Client: My target is a single-stranded DNA-binding protein from an Actinomycetota bacterium, possibly just one domain of it, and my binder is a nanobody.

Target: MANKGNQYKNRVELAGRVSGEPSEKTLPSGDVVAEFRLVIDRDDREGVDTLDVAVWKAQLRKRALSLEAEEWIGIKGVLRRRFWKGSTGIASRWQVEAREIERI

Starting nanobody: QVQLQESGGGLVQAGGSLRLSCAVSGIKVSDDPMYWYRQAPGKQRELVAIIRPSGSTLYADSAKGRFTISRDNTKNTVYLQMDNLKPEDTAVYYCNADVSLRDYWGQGTQVTVSS

In silico complex, binder last:
Amino acid sequence: MANKGNQYKNRVELAGRVSGEPSEKTLPSGDVVAEFRLVIDRDDREGVDTLDVAVWKAQLRKRALSLEAEEWIGIKGVLRRRFWKGSTGIASRWQVEAREIERI
Amino acid sequence: QVQLQESGGGLVQAGGSLRLSCAVSGIKVSDDPMYWYRQAPGKQRELVAIIRPSGSTLYADSAKGRFTISRDNTKNTVYLQMDNLKPEDTAVYYCNADVSLRDYWGQGTQVTVSS
Repeated sequence: MANKGNQYKNRVELAGRVSGEPSEKTLPSGDVVAEFRLVIDRDDREGVDTLDVAVWKAQLRKRALSLEAEEWIGIKGVLRRRFWKGSTGIASRWQVEAREIERI
Repeated sequence: QVQLQESGGGLVQAGGSLRLSCAVSGIKVSDDPMYWYRQAPGKQRELVAIIRPSGSTLYADSAKGRFTISRDNTKNTVYLQMDNLKPEDTAVYYCNADVSLRDYWGQGTQVTVSS
């Protein structure tokens, strides 16, 4: 039997529309990240979810930067909390760290 | 089946201009994102510019204000106009297409900027 006992799990699978224009930035550490938002309609109540997506791997950042607003995509990834020094102390936010991006 | 062929490289004095061309066959340049990359000696290949299917563009910081990516859909060709060239722009320039899950690269064209 697979999955006996306790296992840590962090998997996200999403399908939705790109919101706004993707951007890329270089962090003080020298790391490069591409970012965009994904919009997903709620099926259990009115409204939408707007999810922040971060992309670290160079090849995947290339794909992310080519995305346009309203484009439909699928994402597989993990949920991560990112921390950095802000102007008033330590800041953080939750992001989906993309491992795969596919146009649908 | 998809082929990308760069041309227009060469030797140019600092402050000069070059126009690179990328002739494309097997896909339409308007259907998929098209990219210019460059690779200087001893450095990793780096993004220079993107033109998206919509015609919108994105530039690396090193290229902003000096380089312009464009395309001619009837000739199925992507261009990189490079103005105010600097010795730091010396590199092999590559045309690239991202089609579904496949990358297609040209052979590259050498740009050498002398001071």

How does it sit on the target?

Consultant: The predictions give it no dependable placement. All structures and binding effects here are computed, and none has been checked experimentally. Residues are numbered sequentially along each chain, without an antibody numbering scheme.

Client: With that nanobody as the baseline, what does Pro33→Gly/Arg52→Ser/Asp103→Tyr do, spanning all three CDRs?

Consultant: Predicted affinity falls. The mutations loosen the backbone and remove two charges, but neither version has a reliable pose to explain the loss.

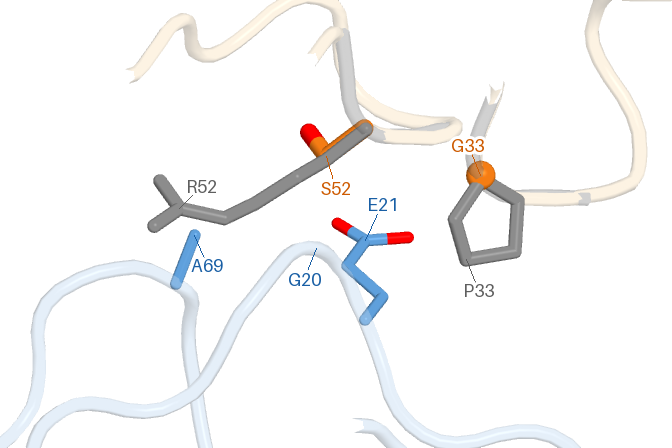
Arg52→Ser/Pro33→Gly near target Gly20, Glu21 and Ala69, with the old binder laid onto the new pose, old side chains gray, new ones orange and target residues blue. Here and below, any dashes link polar atoms that lie close in one sampled model; some don't hold up in repeat predictions, and the text doesn't count them.

Client: What about Tyr35→Pro in CDR1?

Consultant: Predicted binding is reduced, and the placement stays uncertain. Proline removes an aromatic ring and a backbone hydrogen-bond donor, so it might disturb the nanobody itself.

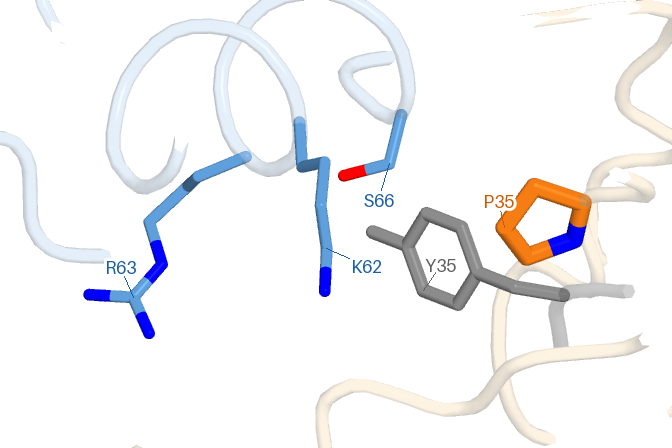
Tyr35→Pro with target Lys62, Arg63 and Ser66.

Client: And Tyr35→Met/Ile50→Met/Ser54→Leu, across CDR1 and CDR2?

Consultant: Predicted affinity drops. Two hydroxyl groups are lost, but without a trustworthy pose, contacts cannot tell us which mutation matters.

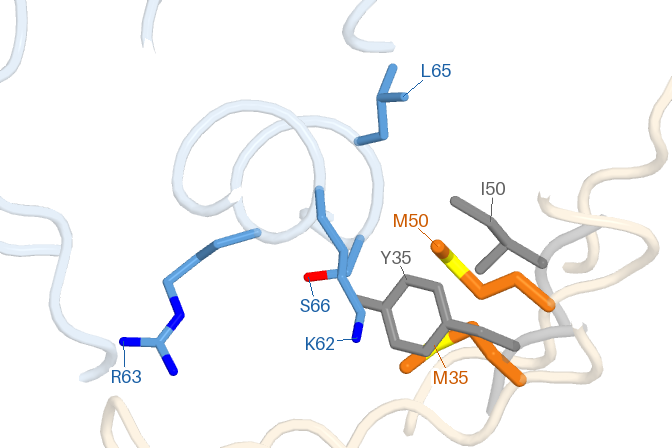
Ile50→Met/Tyr35→Met with target Lys62, Arg63, Leu65 and Ser66.

Client: How does Arg52→Tyr fare alone in CDR2?

Consultant: This mutant has reduced predicted binding. A neutral ring replaces a flexible, positive side chain, and the nanobody still finds no definite position.

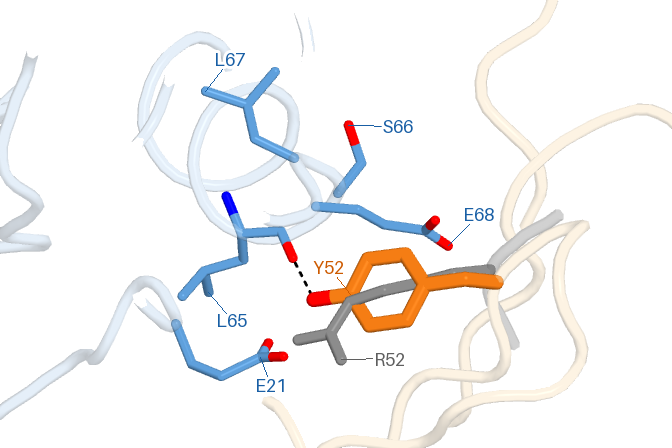
Arg52→Tyr with target Glu21, Leu65, Ser66, Leu67 and Glu68.

Client: Suppose CDR1 takes Pro33→Glu?

Consultant: Predicted affinity declines. Either the added charge or the loss of proline's rigidity could be responsible; the pose is too uncertain to say.

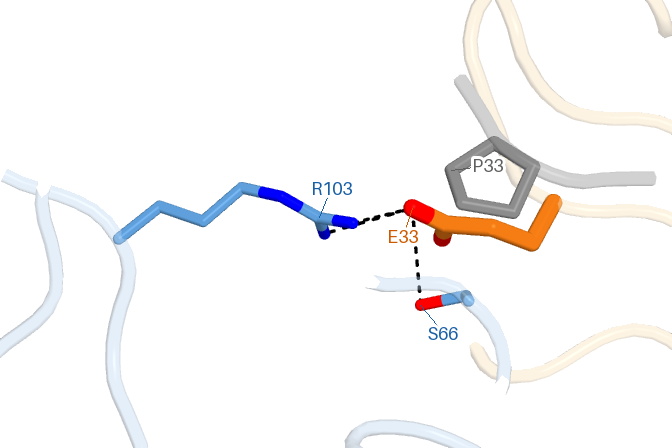
Pro33→Glu with target Ser66 and Arg103.

Client: What happens with Arg52→His?

Consultant: Predicted binding is reduced, again with no settled pose. Histidine is shorter and mostly neutral, so together with tyrosine it suggests that arginine's reach or charge matters here.

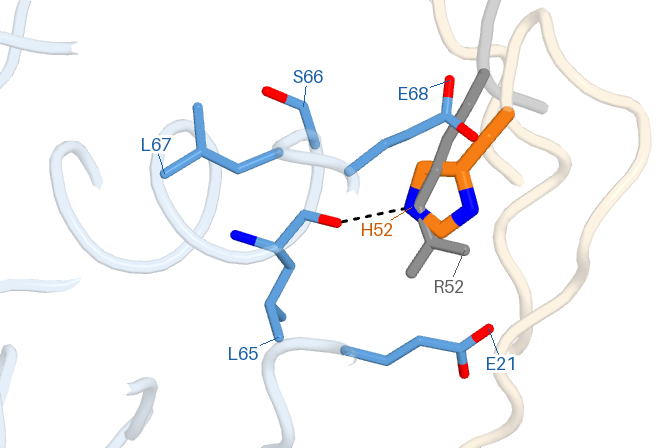
Arg52→His with target Glu21, Leu65, Ser66, Leu67 and Glu68.

Client: And Asp98→Glu in CDR3?

Consultant: Predicted affinity rises, and this mutant becomes the baseline. The nanobody now has a well-defined pose, in which Glu98 forms a salt bridge with Arg63 on a target helix. The charge is the same, so the extra methylene probably supplies the reach that aspartate lacks.

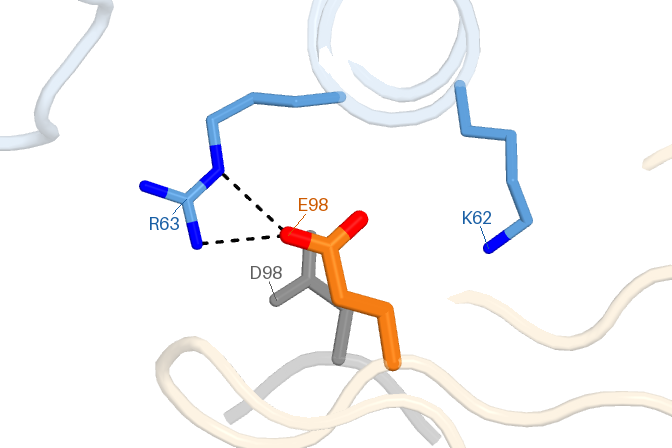
Asp98→Glu with target Lys62 and Arg63.

Client: From there, what does Glu98→Val do?

Consultant: Predicted affinity falls. Valine has no carboxylate to pair with target Arg63, and the pose becomes uncertain again, which suggests that the salt bridge helps anchor it.

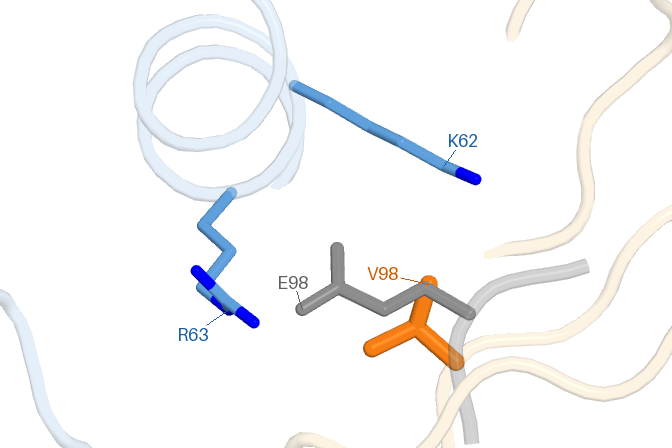
Glu98→Val with target Lys62 and Arg63.

Client: Back on the Glu98 baseline, how about Arg52→Asn/Ser56→Arg/Leu58→Ile around CDR2?

Consultant: Predicted binding is greatly reduced, and no reliable pose remains. In the baseline, Arg52 hydrogen-bonds to the backbone of target Leu65 and rests against Ser66 and Glu68. Binder Ser56 only grazes Glu68, as Leu58 does Pro22 and Leu65. Shortening Arg52 is a plausible cause, though this mutant doesn't isolate it.

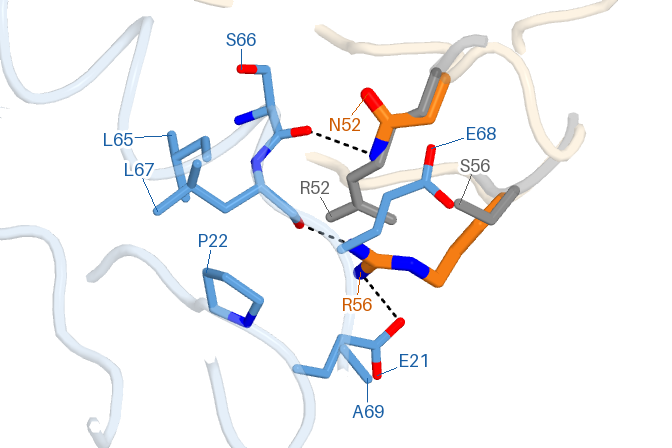
Arg52→Asn/Ser56→Arg with target Glu21, Pro22 and Leu65 through Ala69.

Client: What about Glu98→Ile?

Consultant: Predicted affinity falls sharply. The salt bridge to target Arg63 goes, along with the defined pose. A larger hydrocarbon than valine is no substitute, so the position appears to need both length and negative charge.

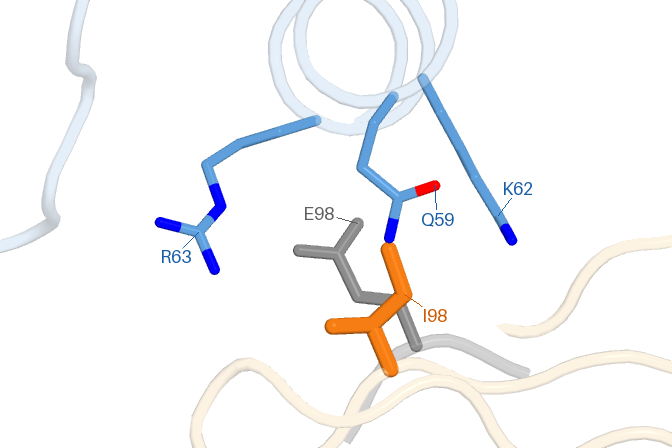
Glu98→Ile with target Gln59, Lys62 and Arg63.

Client: And Pro33→Leu?

Consultant: There is a large fall in predicted affinity. The baseline's Pro33 lies against target Ser66, whereas the mutant cannot be placed reliably. Since glutamate also fares poorly here, proline's compact ring or its hold on the loop may be what counts.

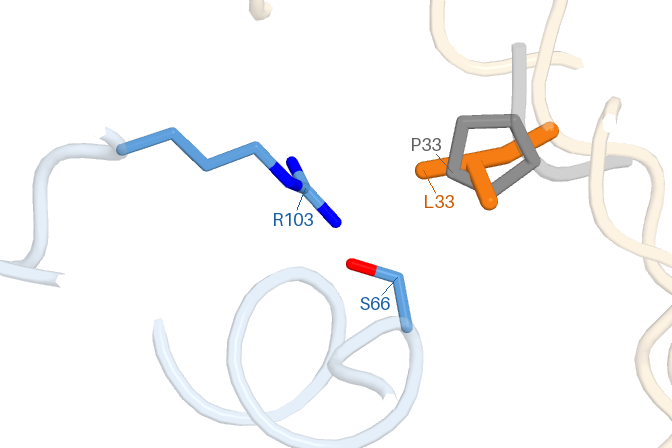
Pro33→Leu with target Ser66 and Arg103.

Client: What comes of Arg52→Trp/Leu58→Glu/Asn96→Thr?

Consultant: Predicted binding is much reduced, with the placement unresolved. The mutations replace Arg52, which bonds to the target's Leu65 backbone, put a charge where Leu58 brushes Pro22 and Leu65, and remove the CDR3 amide that hydrogen-bonds to target Lys62. Any of these could contribute.

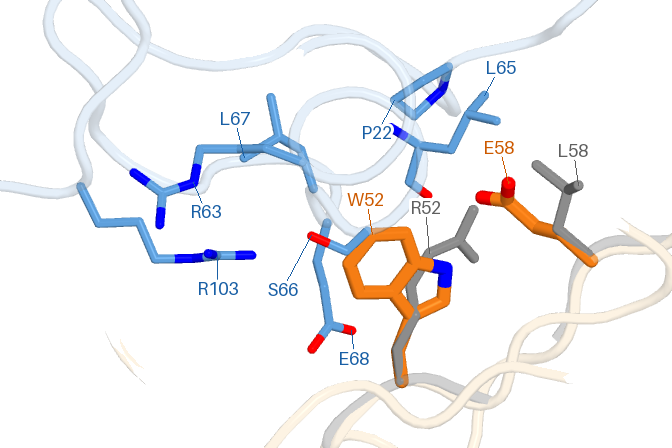
Arg52→Trp/Leu58→Glu, laid onto the earlier design's pose, with target Pro22, Arg63, Leu65 through Glu68 and Arg103.

Client: How does Leu58→Trp do?

Consultant: Predicted affinity rises substantially, making this the new baseline. Where leucine only skims target Pro22 and Leu65, tryptophan packs against Leu65 and the strand residue Glu24. Its broad ring probably covers surface that leucine cannot reach. Binder Tyr35 and Ile50 also gain packing against target Ser66, although Tyr35 loses its hydrogen bond to the Lys62 backbone.

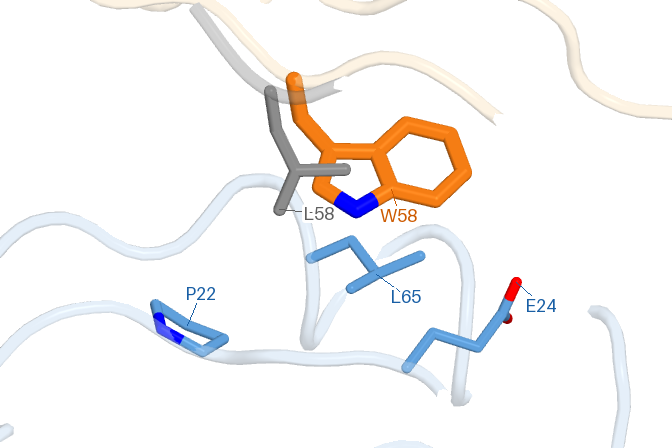
Leu58→Trp with target Pro22, Glu24 and Leu65.

Client: With Trp58 in place, what does Ser56→Arg do by itself?

Consultant: Predicted binding is reduced. Serine makes only glancing contact with target Glu68, while arginine forms a salt bridge with Glu21, so the contacts don't explain the loss. An exposed ion pair may not repay the cost of desolvating and ordering a long side chain.

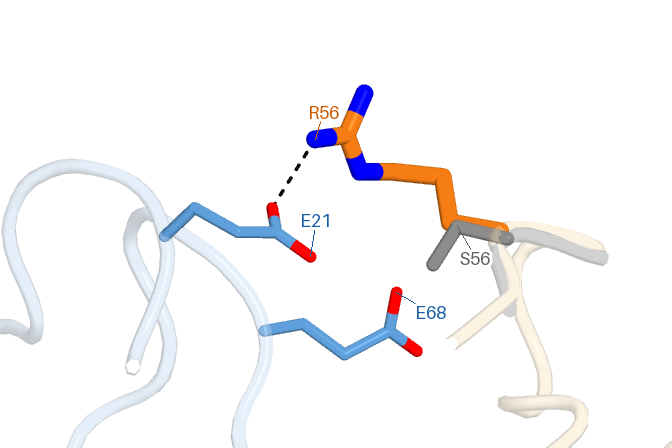
Ser56→Arg with target Glu21 and Glu68.

Client: And Asp31→Ser in CDR1?

Consultant: Predicted binding is essentially unchanged. Neither residue keeps a lasting contact with the target, which probably explains the tolerance. The baseline retains Asp31.

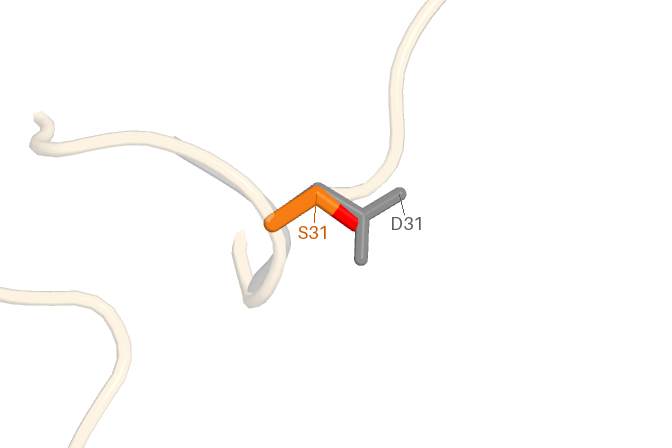
Asp31→Ser, with no target residue close enough to be drawn.

Client: What about Tyr35→Ser/Ser54→Asn/Asp103→Lys?

Consultant: Predicted affinity falls steeply, and the pose is no longer dependable. In the baseline, Tyr35 packs against target Lys62 and Ser66, while Ser54 hydrogen-bonds to Glu68. The binder's Asp103 has a hydrogen bond to target Gln59 and a salt bridge to Lys62, which a lysine might repel. All three sites change together, so their shares of the loss are unknown.

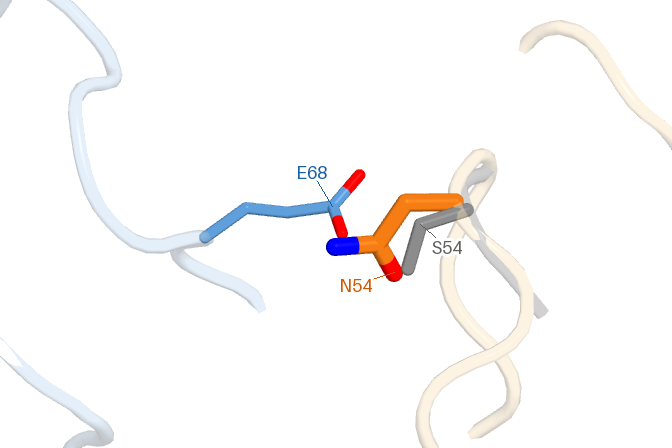
Ser54→Asn, laid onto the earlier design's pose, with target Glu68.

Client: And Ser54→Gly alone?

Consultant: Predicted affinity falls. Serine hydrogen-bonds to Glu68 in the target loop through both backbone and side chain, whereas glycine keeps only the backbone bond. That suggests the hydroxyl makes a useful contribution.

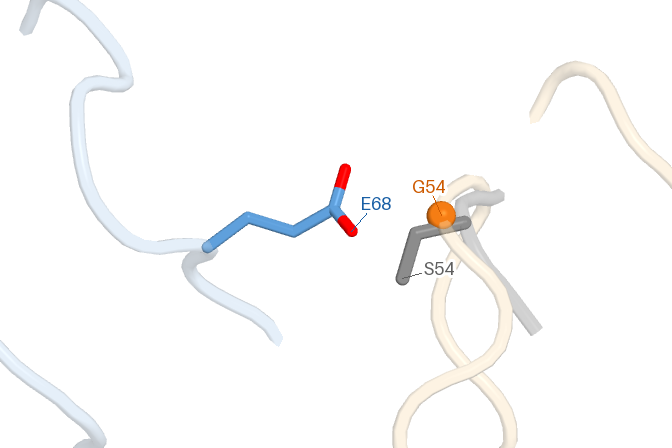
Ser54→Gly with target Glu68.

Client: What does Asp32→Asn/Ser100→Asn/Leu101→Tyr do, in CDR1 and CDR3?

Consultant: Predicted binding is improved, and the baseline takes all three mutations. Positions 32 and 100 have no persistent target contact before or after. The binder's Leu101 just brushes target Arg63, whereas Tyr101 packs against Arg63 and Glu102 and hydrogen-bonds to the backbone of target Arg103. Binder Tyr35 also regains its bond to the Lys62 backbone. Tyr101, with a flat ring and a polar tip, is the likeliest contributor, but no mutant separates it from the asparagines.

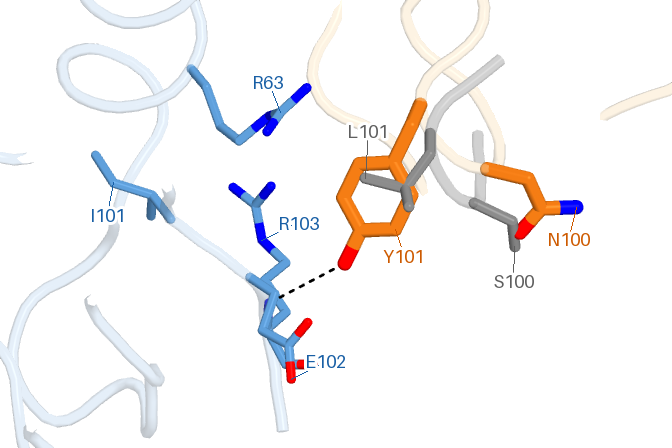
Leu101→Tyr/Ser100→Asn with target Arg63, Ile101, Glu102 and Arg103.

Client: On that baseline, how about Trp58→Arg?

Consultant: Predicted binding is greatly reduced. Arginine gives up tryptophan's packing on target Glu24 and Leu65, instead lying against Glu21, forming a salt bridge with it and hydrogen-bonding to the Pro22 backbone.

The neighbors rearrange too. Binder Arg52 trades its bond to the target's Leu65 backbone for one to the Ser66 backbone, packs against Leu67 and pairs with Glu68. Binder Tyr35 loses its hydrogen bond to Ser66, and Ser54 its backbone bond to Glu68. The new polar contacts apparently cannot make up for the ring and the arrangement it supports.

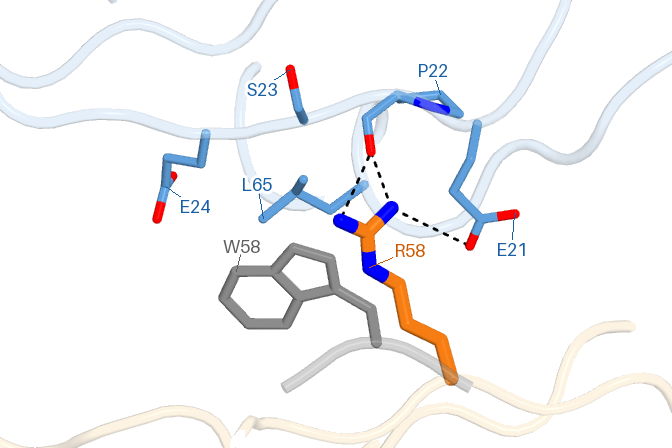
Trp58→Arg with target Glu21, Pro22, Ser23, Glu24 and Leu65.

Client: Which design comes out best overall?

Consultant: The one carrying Asp32→Asn/Leu58→Trp/Asp98→Glu/Ser100→Asn/Leu101→Tyr. Its predicted binding is greatly improved over the start, and its interface is modeled with confidence.

Final nanobody: QVQLQESGGGLVQAGGSLRLSCAVSGIKVSDNPMYWYRQAPGKQRELVAIIRPSGSTWYADSAKGRFTISRDNTKNTVYLQMDNLKPEDTAVYYCNAEVNYRDYWGQGTQVTVSS

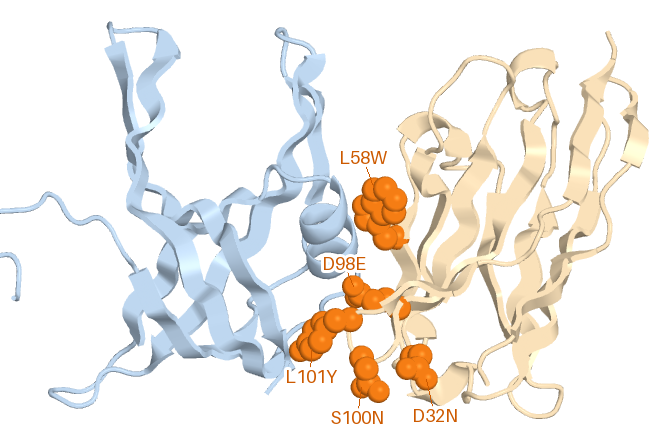
The whole final complex, with the target pale blue, the binder pale orange and side chains that differ from the start as orange spheres.

Client: So what does this target want from a binder?

Consultant: The predictions favor a binder that covers the helical stretch from Gln59 to Ser66 and complements the charges around it.

On the positive side, they favor a long acidic residue, Glu98, reaching target Arg63. Target Lys62 is met by a salt bridge from the binder's Asp103, a hydrogen bond from Asn96 and packing from Tyr35 and framework Tyr37. On the negative side, the binder's long, basic Arg52 pairs with target Glu21 and bonds to the Leu65 and Leu67 backbone, while the small hydroxyl of Ser54 meets Glu68.

For packing, they favor a large aromatic, Trp58, over target Glu24 and Leu65, and probably Tyr101 against Arg63 and Glu102. Binder Pro33, Tyr35 and Ile50 close around target Ser66. Support for Tyr37, Ile50, Asn96 and Asp103 is less direct, since none is mutated alone.

The predictions argue against shortening Glu98 or making it hydrophobic, replacing Pro33 or Arg52, putting proline at 35 and removing the Ser54 hydroxyl. They also disfavor arginine at 56 or 58: both form a salt bridge with target Glu21, yet both lower predicted affinity.